# A minibinder against a MarR family regulator

An arginine on one of the target's helices was the most distinctive residue of this site, offering both a positive charge to pair with and a long stem to pack against. The target was a MarR family DNA-binding transcriptional regulator from Actinomycetes, and the binder was an 83-residue helical miniprotein.

Target sequence: MTNTHGQVGPAVDVPVDADVLRAGINGPGHLSRRLFQAHGRLWQDKLDDKLTGPQFTVLGVLCLEGPMDQRTLGEHARLDKSTTTPLLERLQQRELLDITKGETDKRRKILTITEKGRSMVAETAPLAVEVGESMLAPLSEAEREQLLRLLRKVC

Starting binder: SAEDERIARQARRDIVSAAAKYKAALAKAEASGDPGNPAYQKEIEINYDVFKIDVISYVRYVERNFGGGVSDEEIREYYALVN

Computed backbone of the complex, before any changes:
Amino acid sequence: MTNTHGQVGPAVDVPVDADVLRAGINGPGHLSRRLFQAHGRLWQDKLDDKLTGPQFTVLGVLCLEGPMDQRTLGEHARLDKSTTTPLLERLQQRELLDITKGETDKRRKILTITEKGRSMVAETAPLAVEVGESMLAPLSEAEREQLLRLLRKVC
Amino acid sequence: SAEDERIARQARRDIVSAAAKYKAALAKAEASGDPGNPAYQKEIEINYDVFKIDVISYVRYVERNFGGGVSDEEIREYYALVN
């Protein structure tokens, strides 16, 4: 009986086996991607011709907090700068918000939701709630409350 | 600042305008003879929601930019515009 020998595997700082791989693909990284994808399909079904999720979030923040500059909006909406600027330009082109320069500091961009934007939020907010309810439909009410509470703790 | 005051004045005007649009939507539904029509009811609901949004936006703007809040009396006066 001749055995293959002498082959040295690569140095491994952390052992990898089937249990480790299963933990990785069933962990929060993969599950959050699946959750995002499920939400996206439901959103598309109900809101495809109205607003994207990020567009709804930006307009909603302006509804809840009033006019603000672009930096402050990015902080409230949890959006990075590279995503925020083109999103705002599209919302302006749709006449859902106005972008004006600050009177004292002309480098500031002041964002103000328009009446058309406020009407769009009023129309779409119930649909956005329905998307969330559909996404969590397999859960009991208690499980939904617990899930949302735990997500707020980690995000 | 003068800019903050101008924005706040416009926000107050938006509240009054939204209240008027809500009242007009109510009147339109009543004049139709079919006030329970879903289209009229949706228009009423949207306009009331816009009014509430405008009040919230104004209150939050004042809190962030003026160092104090909008009085409860002023808020009640806006809500009196819609009943």
């Amino acid at each position: 009986m001749t055995n293959t020998h002498g082959q040295v595997g690569p140095a491994v700082d952390v052992p990898v086996d089937a249990d480790v791989l299963r933990a990785g693909i069933n962990g929060p990284g993969h599950l959050s991607r699946r959750l995002f994808q499920a939400h996206g399909r439901l959103w598309q079904d109900k809101l495809d011709d109205k607003l994207t999720g990020p567009q709804f979030t930006v307009l909603g923040v302006l509804c809840l907090e009033g006019p603000m500059d672009q930096r402050t909006l990015g902080e409230h909406a949890r959006l990075d700068k590279s995503t925020t600027t083109p999103l705002l330009e599209r919302l302006q082109q749709r006449e859902l918000l106005d972008i004006t320069k600050g009177e004292t500091d002309k480098r500031r961009k002041i964002l103000t939701i328009t009446e058309k934007g406020r009407s769009m939020v009023a129309e779409t907010a119930p649909l956005a709630v329905e998307v969330g309810e559909s996404m969590l439909a397999p859960l009991s009410e208690a499980e939904r409350e617990q899930l949302l509470r735990l997500l707020r703790k980690v995000c | 600042s003068a800019e903050d005051e101008r924005i706040a004045r416009q926000a107050r005007r938006d509240i009054v305008s939204a209240a008027a649009k809500y009242k007009a939507a109510l009147a339109k539904a009543e004049a139709s003879g079919d006030p329970g029509n879903p289209a009229y009811q949706k228009e009423i609901e949207i306009n009331y929601d816009v009014f509430k949004i405008d009040v919230i936006s104004y209150v939050r703007y004042v809190e962030r930019n003026f160092g104090g809040g909008v009085s409860d009396e002023e808020i009640r006066e806006y809500y009196a515009l819609v009943n």

All structures and changes in binding described here were computed, and none was checked by experiment. Each step was compared with the baseline, the best design up to that point.

## The surface around target R118

Step 1, I53→S, ranked worse. In the baseline, I53 on binder helix 2 packed against target C63 and R118. With serine, no reliable binding pose emerged, perhaps because its short, polar side chain could not cover the same surface.

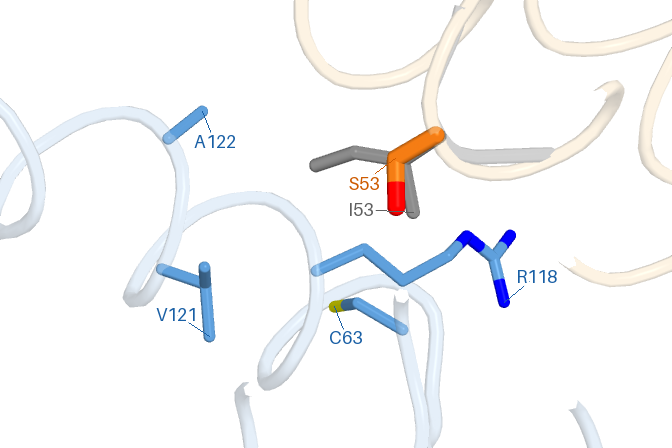
I53→S overlaid on the baseline pose near target C63 and R118, with the old side chain gray, the new one orange and target residues blue. These views use one predicted model apiece and draw its polar contacts as dashes; the text goes by what most predictions agree on, which may be fewer bonds.

In step 2, V50→T gave a far poorer predicted binder. The valine, a turn away on helix 2, had rested on target R118 and S119, and the variant could not be placed with confidence. Threonine has nearly the same shape but replaces a methyl with a hydroxyl, which suggested that this spot needed a nonpolar group.

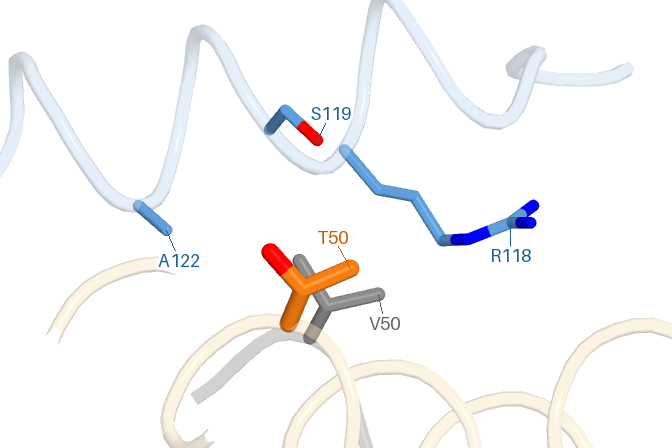
V50→T beside target R118, S119 and A122.

Step 3 made the swap D14→S, which was expected to help. The aspartate on helix 1 had formed a salt bridge with target R118, whereas serine only grazed it. Elsewhere, binder E3 gained a salt bridge with target R108. A small shift in the fit may have outweighed the lost charge pair. S14 entered the baseline.

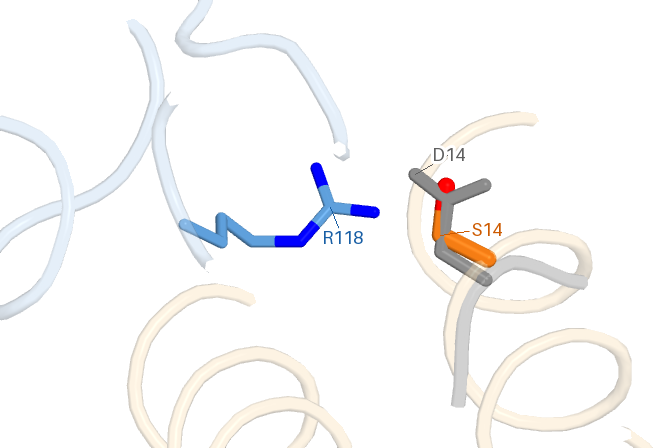
D14→S beside target R118.

Step 4 tried I53→S on this new baseline, and it ranked far worse. Without the isoleucine against target C63 and R118, the pose was again uncertain.

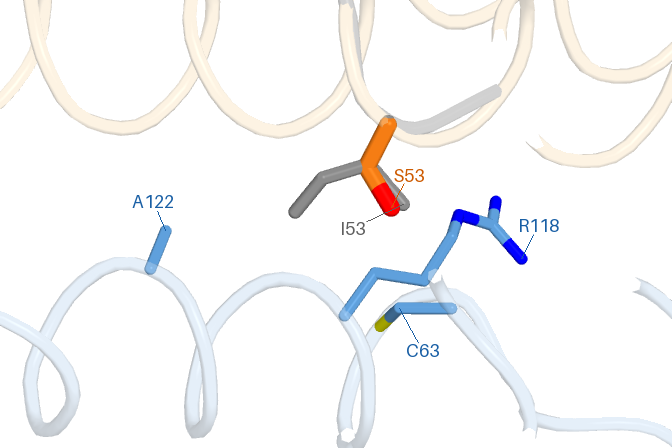
I53→S superimposed on the baseline pose, with target C63, R118 and A122.

With D54→S, step 5 produced a better predicted binder. On helix 2, D54 had packed against target R118 and formed a salt bridge with it, while serine made a hydrogen bond instead. Burying a carboxylate means stripping away tightly held water, so a neutral polar group may have been cheaper to accommodate. S54 was carried forward.

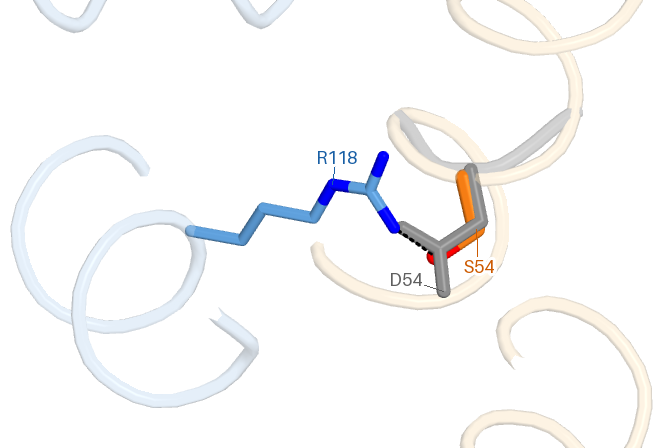
D54→S beside target R118.

## Helix 3 and the contacts along helix 2

The swap in step 6, V82→A, ranked far worse. V82 lay on helix 3 and had no lasting contact with the target, yet the variant had no dependable pose. The contacts did not explain this.

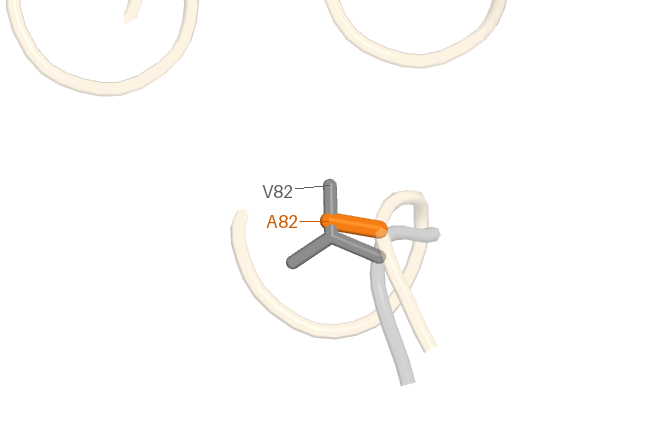
V82→A overlaid on the baseline pose, with no target residue close enough to draw.

Step 7 combined I53→S with D72→K, and the pair was expected to hurt greatly. D72, on helix 3, had made no steady target contact, and the modelled complex became unreliable. Losing the I53 packing on target C63 and R118 could have been enough, so the effect of the charge reversal remained unknown.

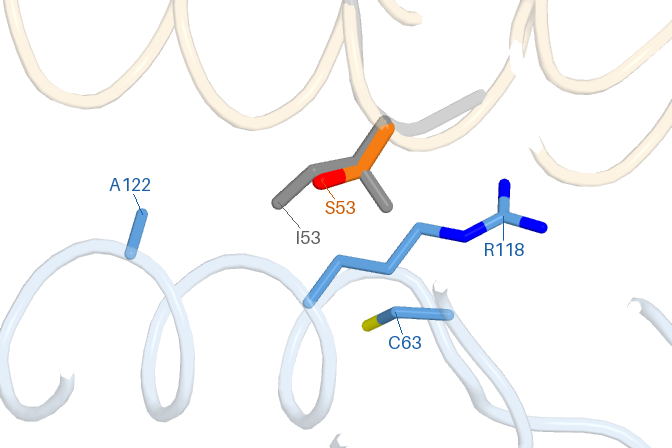
I53→S laid onto the baseline pose near target C63, R118 and A122.

R60→H, in step 8, made a much poorer predicted binder. Farther along helix 2, R60 had lain against target L64 and E65 and formed a salt bridge with E65. The variant found no convincing pose. Histidine is shorter and mostly uncharged at neutral pH, so it probably supplied neither the reach nor the charge.

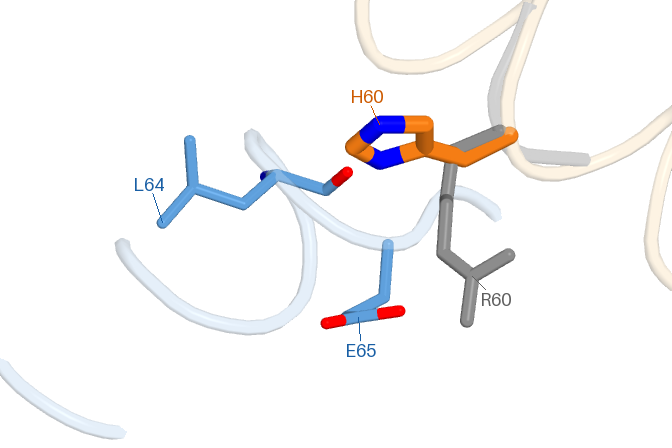
R60→H beside target L64 and E65.

Step 9 paired I53→S with N83→Q and ranked far worse. The binder's terminal N83 had no persistent target contact, and the variant's placement was uncertain. Removing the isoleucine from target C63 and R118 was the likelier cause, though N83→Q was never tested alone.

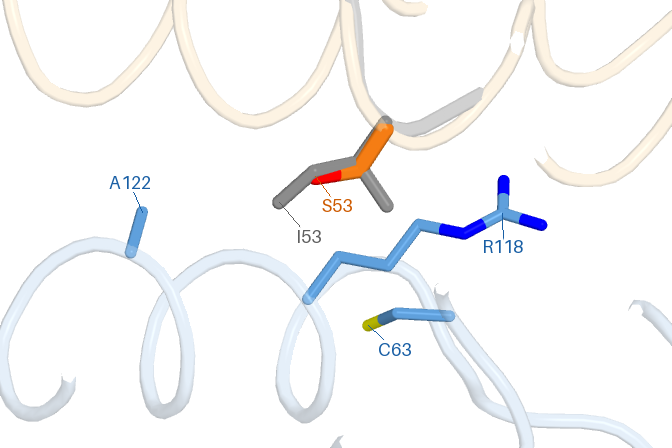
I53→S superimposed on the baseline pose beside target C63, R118 and A122.

## The rim and the central patch

In step 10, E3→V was expected to hurt. Near the start of helix 1, E3 had formed a salt bridge with target R108 and a hydrogen bond to the backbone of target E103, despite lying near that residue's like charge. Valine kept only the packing on E103. Binder I7 gained contact with target I110, but binder S54 lost its hydrogen bond to target R118. The glutamate's polar contacts seemed worth the nearby repulsion.

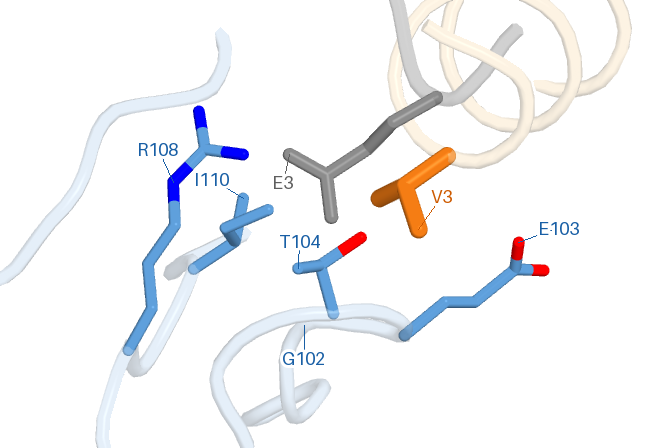
E3→V among target G102, E103, R108 and I110.

Step 11 joined D49→T to I53→S and ranked worse. On helix 2, T49 packed on target A122, which the aspartate had hardly reached. S53 hydrogen-bonded to target R118 but gave up the isoleucine's packing on it and on C63. Binder S54 traded its hydrogen bond to R118 for packing, S57 lost its bond to the target C63 backbone, and R60 left target L64. The new contacts apparently did not make up for these losses.

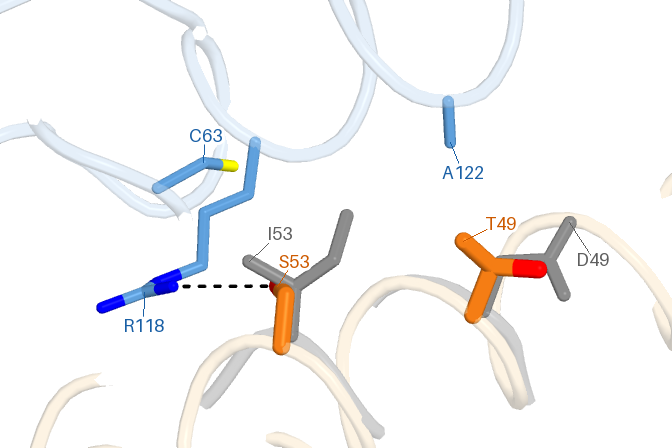
I53→S and D49→T with target C63, R118 and A122.

A far poorer predicted binder came from G67→D in step 12. G67 sat in a binder loop without steady target contact, and the variant had no trustworthy pose. Glycine permits backbone angles that other residues resist, so the swap may have strained the loop.

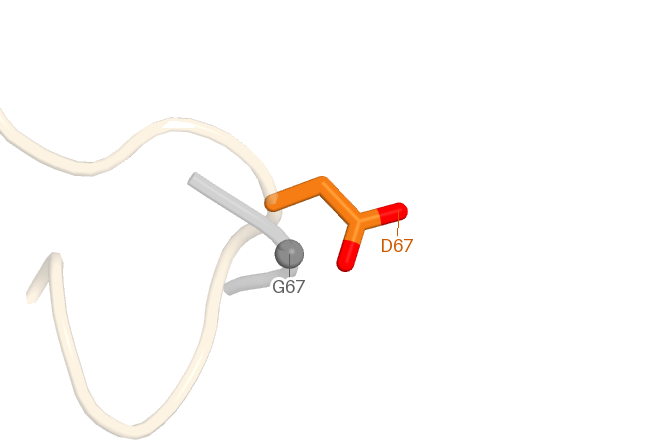
G67→D overlaid on the baseline pose, with no target residue near enough to show.

Step 13, D4→A, ranked far worse. Neither side chain at this helix 1 position touched the target consistently, so the interface offered no explanation.

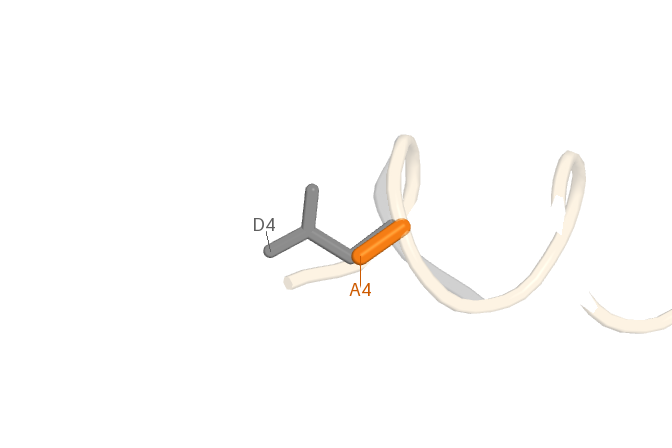
D4→A, with no target residue close enough to draw.

For step 14, S54→A was expected to hurt badly. Alanine lacked the hydroxyl that had bonded to target R118, and the pose became doubtful. Since both aspartate and serine had supported a pose, this position appeared to want some polarity.

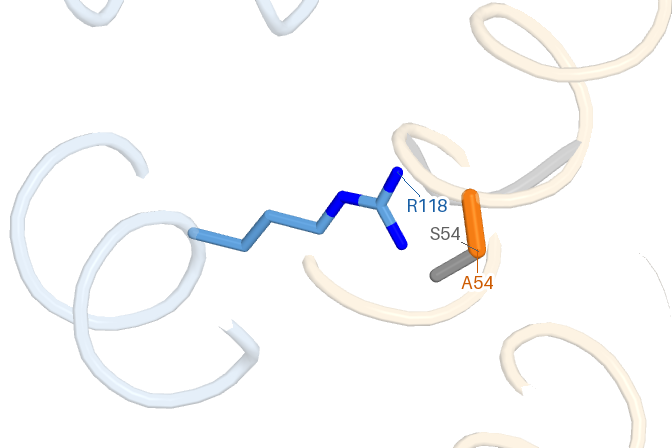
S54→A laid onto the baseline pose beside target R118.

## Helix 2 from target A122 to P67

Step 15 brought together D49→T and V82→A, giving a better predicted binder. T49 packed on target A122, which D49 had only brushed, while A82 made no steady target contact. Threonine's methyl plausibly suited that small nonpolar patch. However, D49→T was never tested alone and V82→A alone had ranked far worse, so the gain could be assigned only to the pair. Binder S54 also lost its hydrogen bond to target R118, so that bond could not be the whole explanation for step 14. Both swaps joined the baseline.

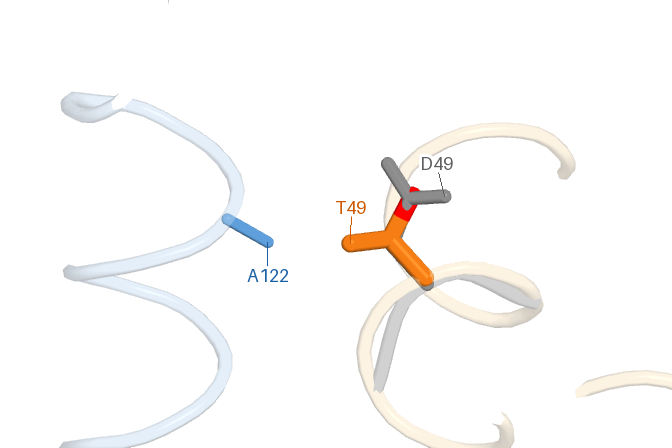
D49→T beside target A122.

V50→E ranked far worse in step 16. The valine's packing on target R118 and S119 gave way to an uncertain pose, even though glutamate could in principle pair with arginine. As with threonine, polarity seemed unwelcome here.

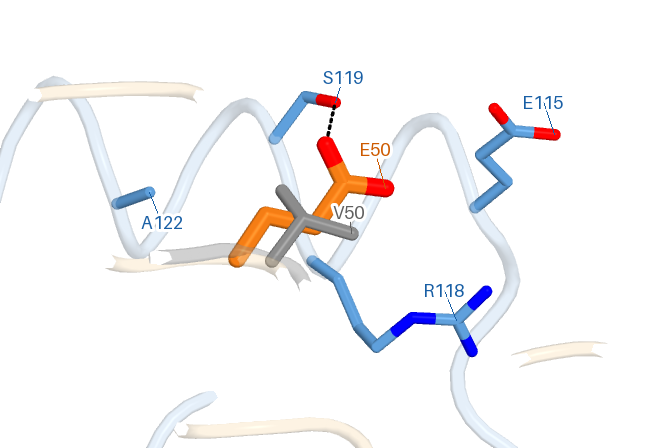
V50→E near target E115, R118, S119 and A122.

Step 17 tested Y61→A, which was expected to hurt severely. The tyrosine on helix 2 had packed on target P67, and without it no pose was convincing. Aromatic rings stack well against proline, and alanine was probably too small to substitute.

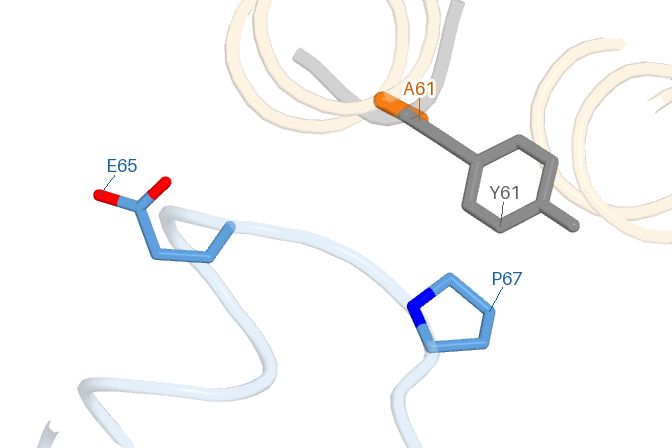
Y61→A beside target E65 and P67.

In step 18, I46→M with R64→N yielded a much poorer predicted binder. Both lay on helix 2. I46 had packed on target S119 and A122, whereas methionine touched A122 and E123. R64 had hydrogen-bonded to the backbone of target E65 and P67, formed a salt bridge with E65 and packed on M68, but asparagine scarcely reached E65. Binder S57 also lost a hydrogen bond to target R118. The arginine looked like the larger loss, although neither swap was isolated.

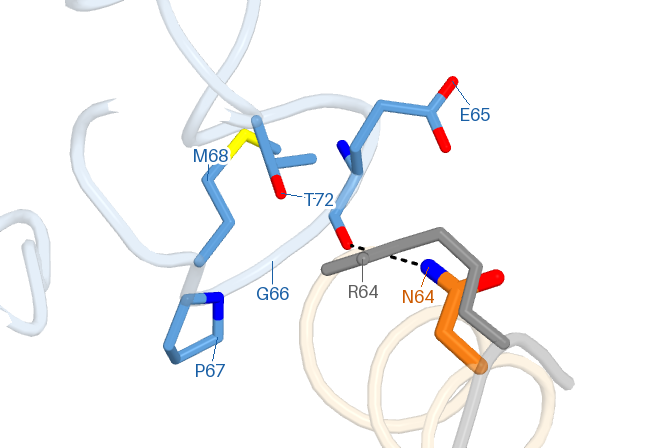
R64→N with target E65, G66, P67 and M68.

## The interface as a whole

The best design came from step 15 and carried D14→S, D49→T, D54→S and V82→A. It ranked far better than the start, and its interface was predicted with confidence.

Final binder: SAEDERIARQARRSIVSAAAKYKAALAKAEASGDPGNPAYQKEIEINYTVFKISVISYVRYVERNFGGGVSDEEIREYYALAN

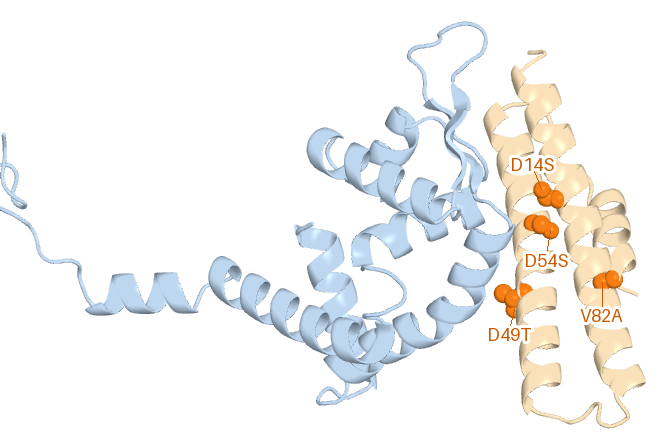
The final complex, with the target pale blue, the binder pale orange and side chains that differ from the start shown as orange spheres.

The predictions favored an interface carried mainly by binder helix 2. Nonpolar V50 and I53 covered target R118, S119 and C63, flanked by I46 and T49 on target A122 and I56 on target L64. Beside target R118, serine was preferred to aspartate at binder positions 14 and 54.

The target loop around P67 favored an aromatic ring at binder position 61 and a long, positive side chain at 60 to pair with neighboring target E65. Binder R64 probably served a similar need, while S57 bonded to the target C63 backbone. On helix 1, glutamate was preferred to valine at position 3, facing target R108. Binder R6 and K21 paired with target E103 and E115, though neither was varied.

The predictions argued against polar residues at binder positions 50 and 53, histidine at 60, and alanine at 54 or 61. They also favored keeping binder D4 and G67, although neither had a steady contact with the target.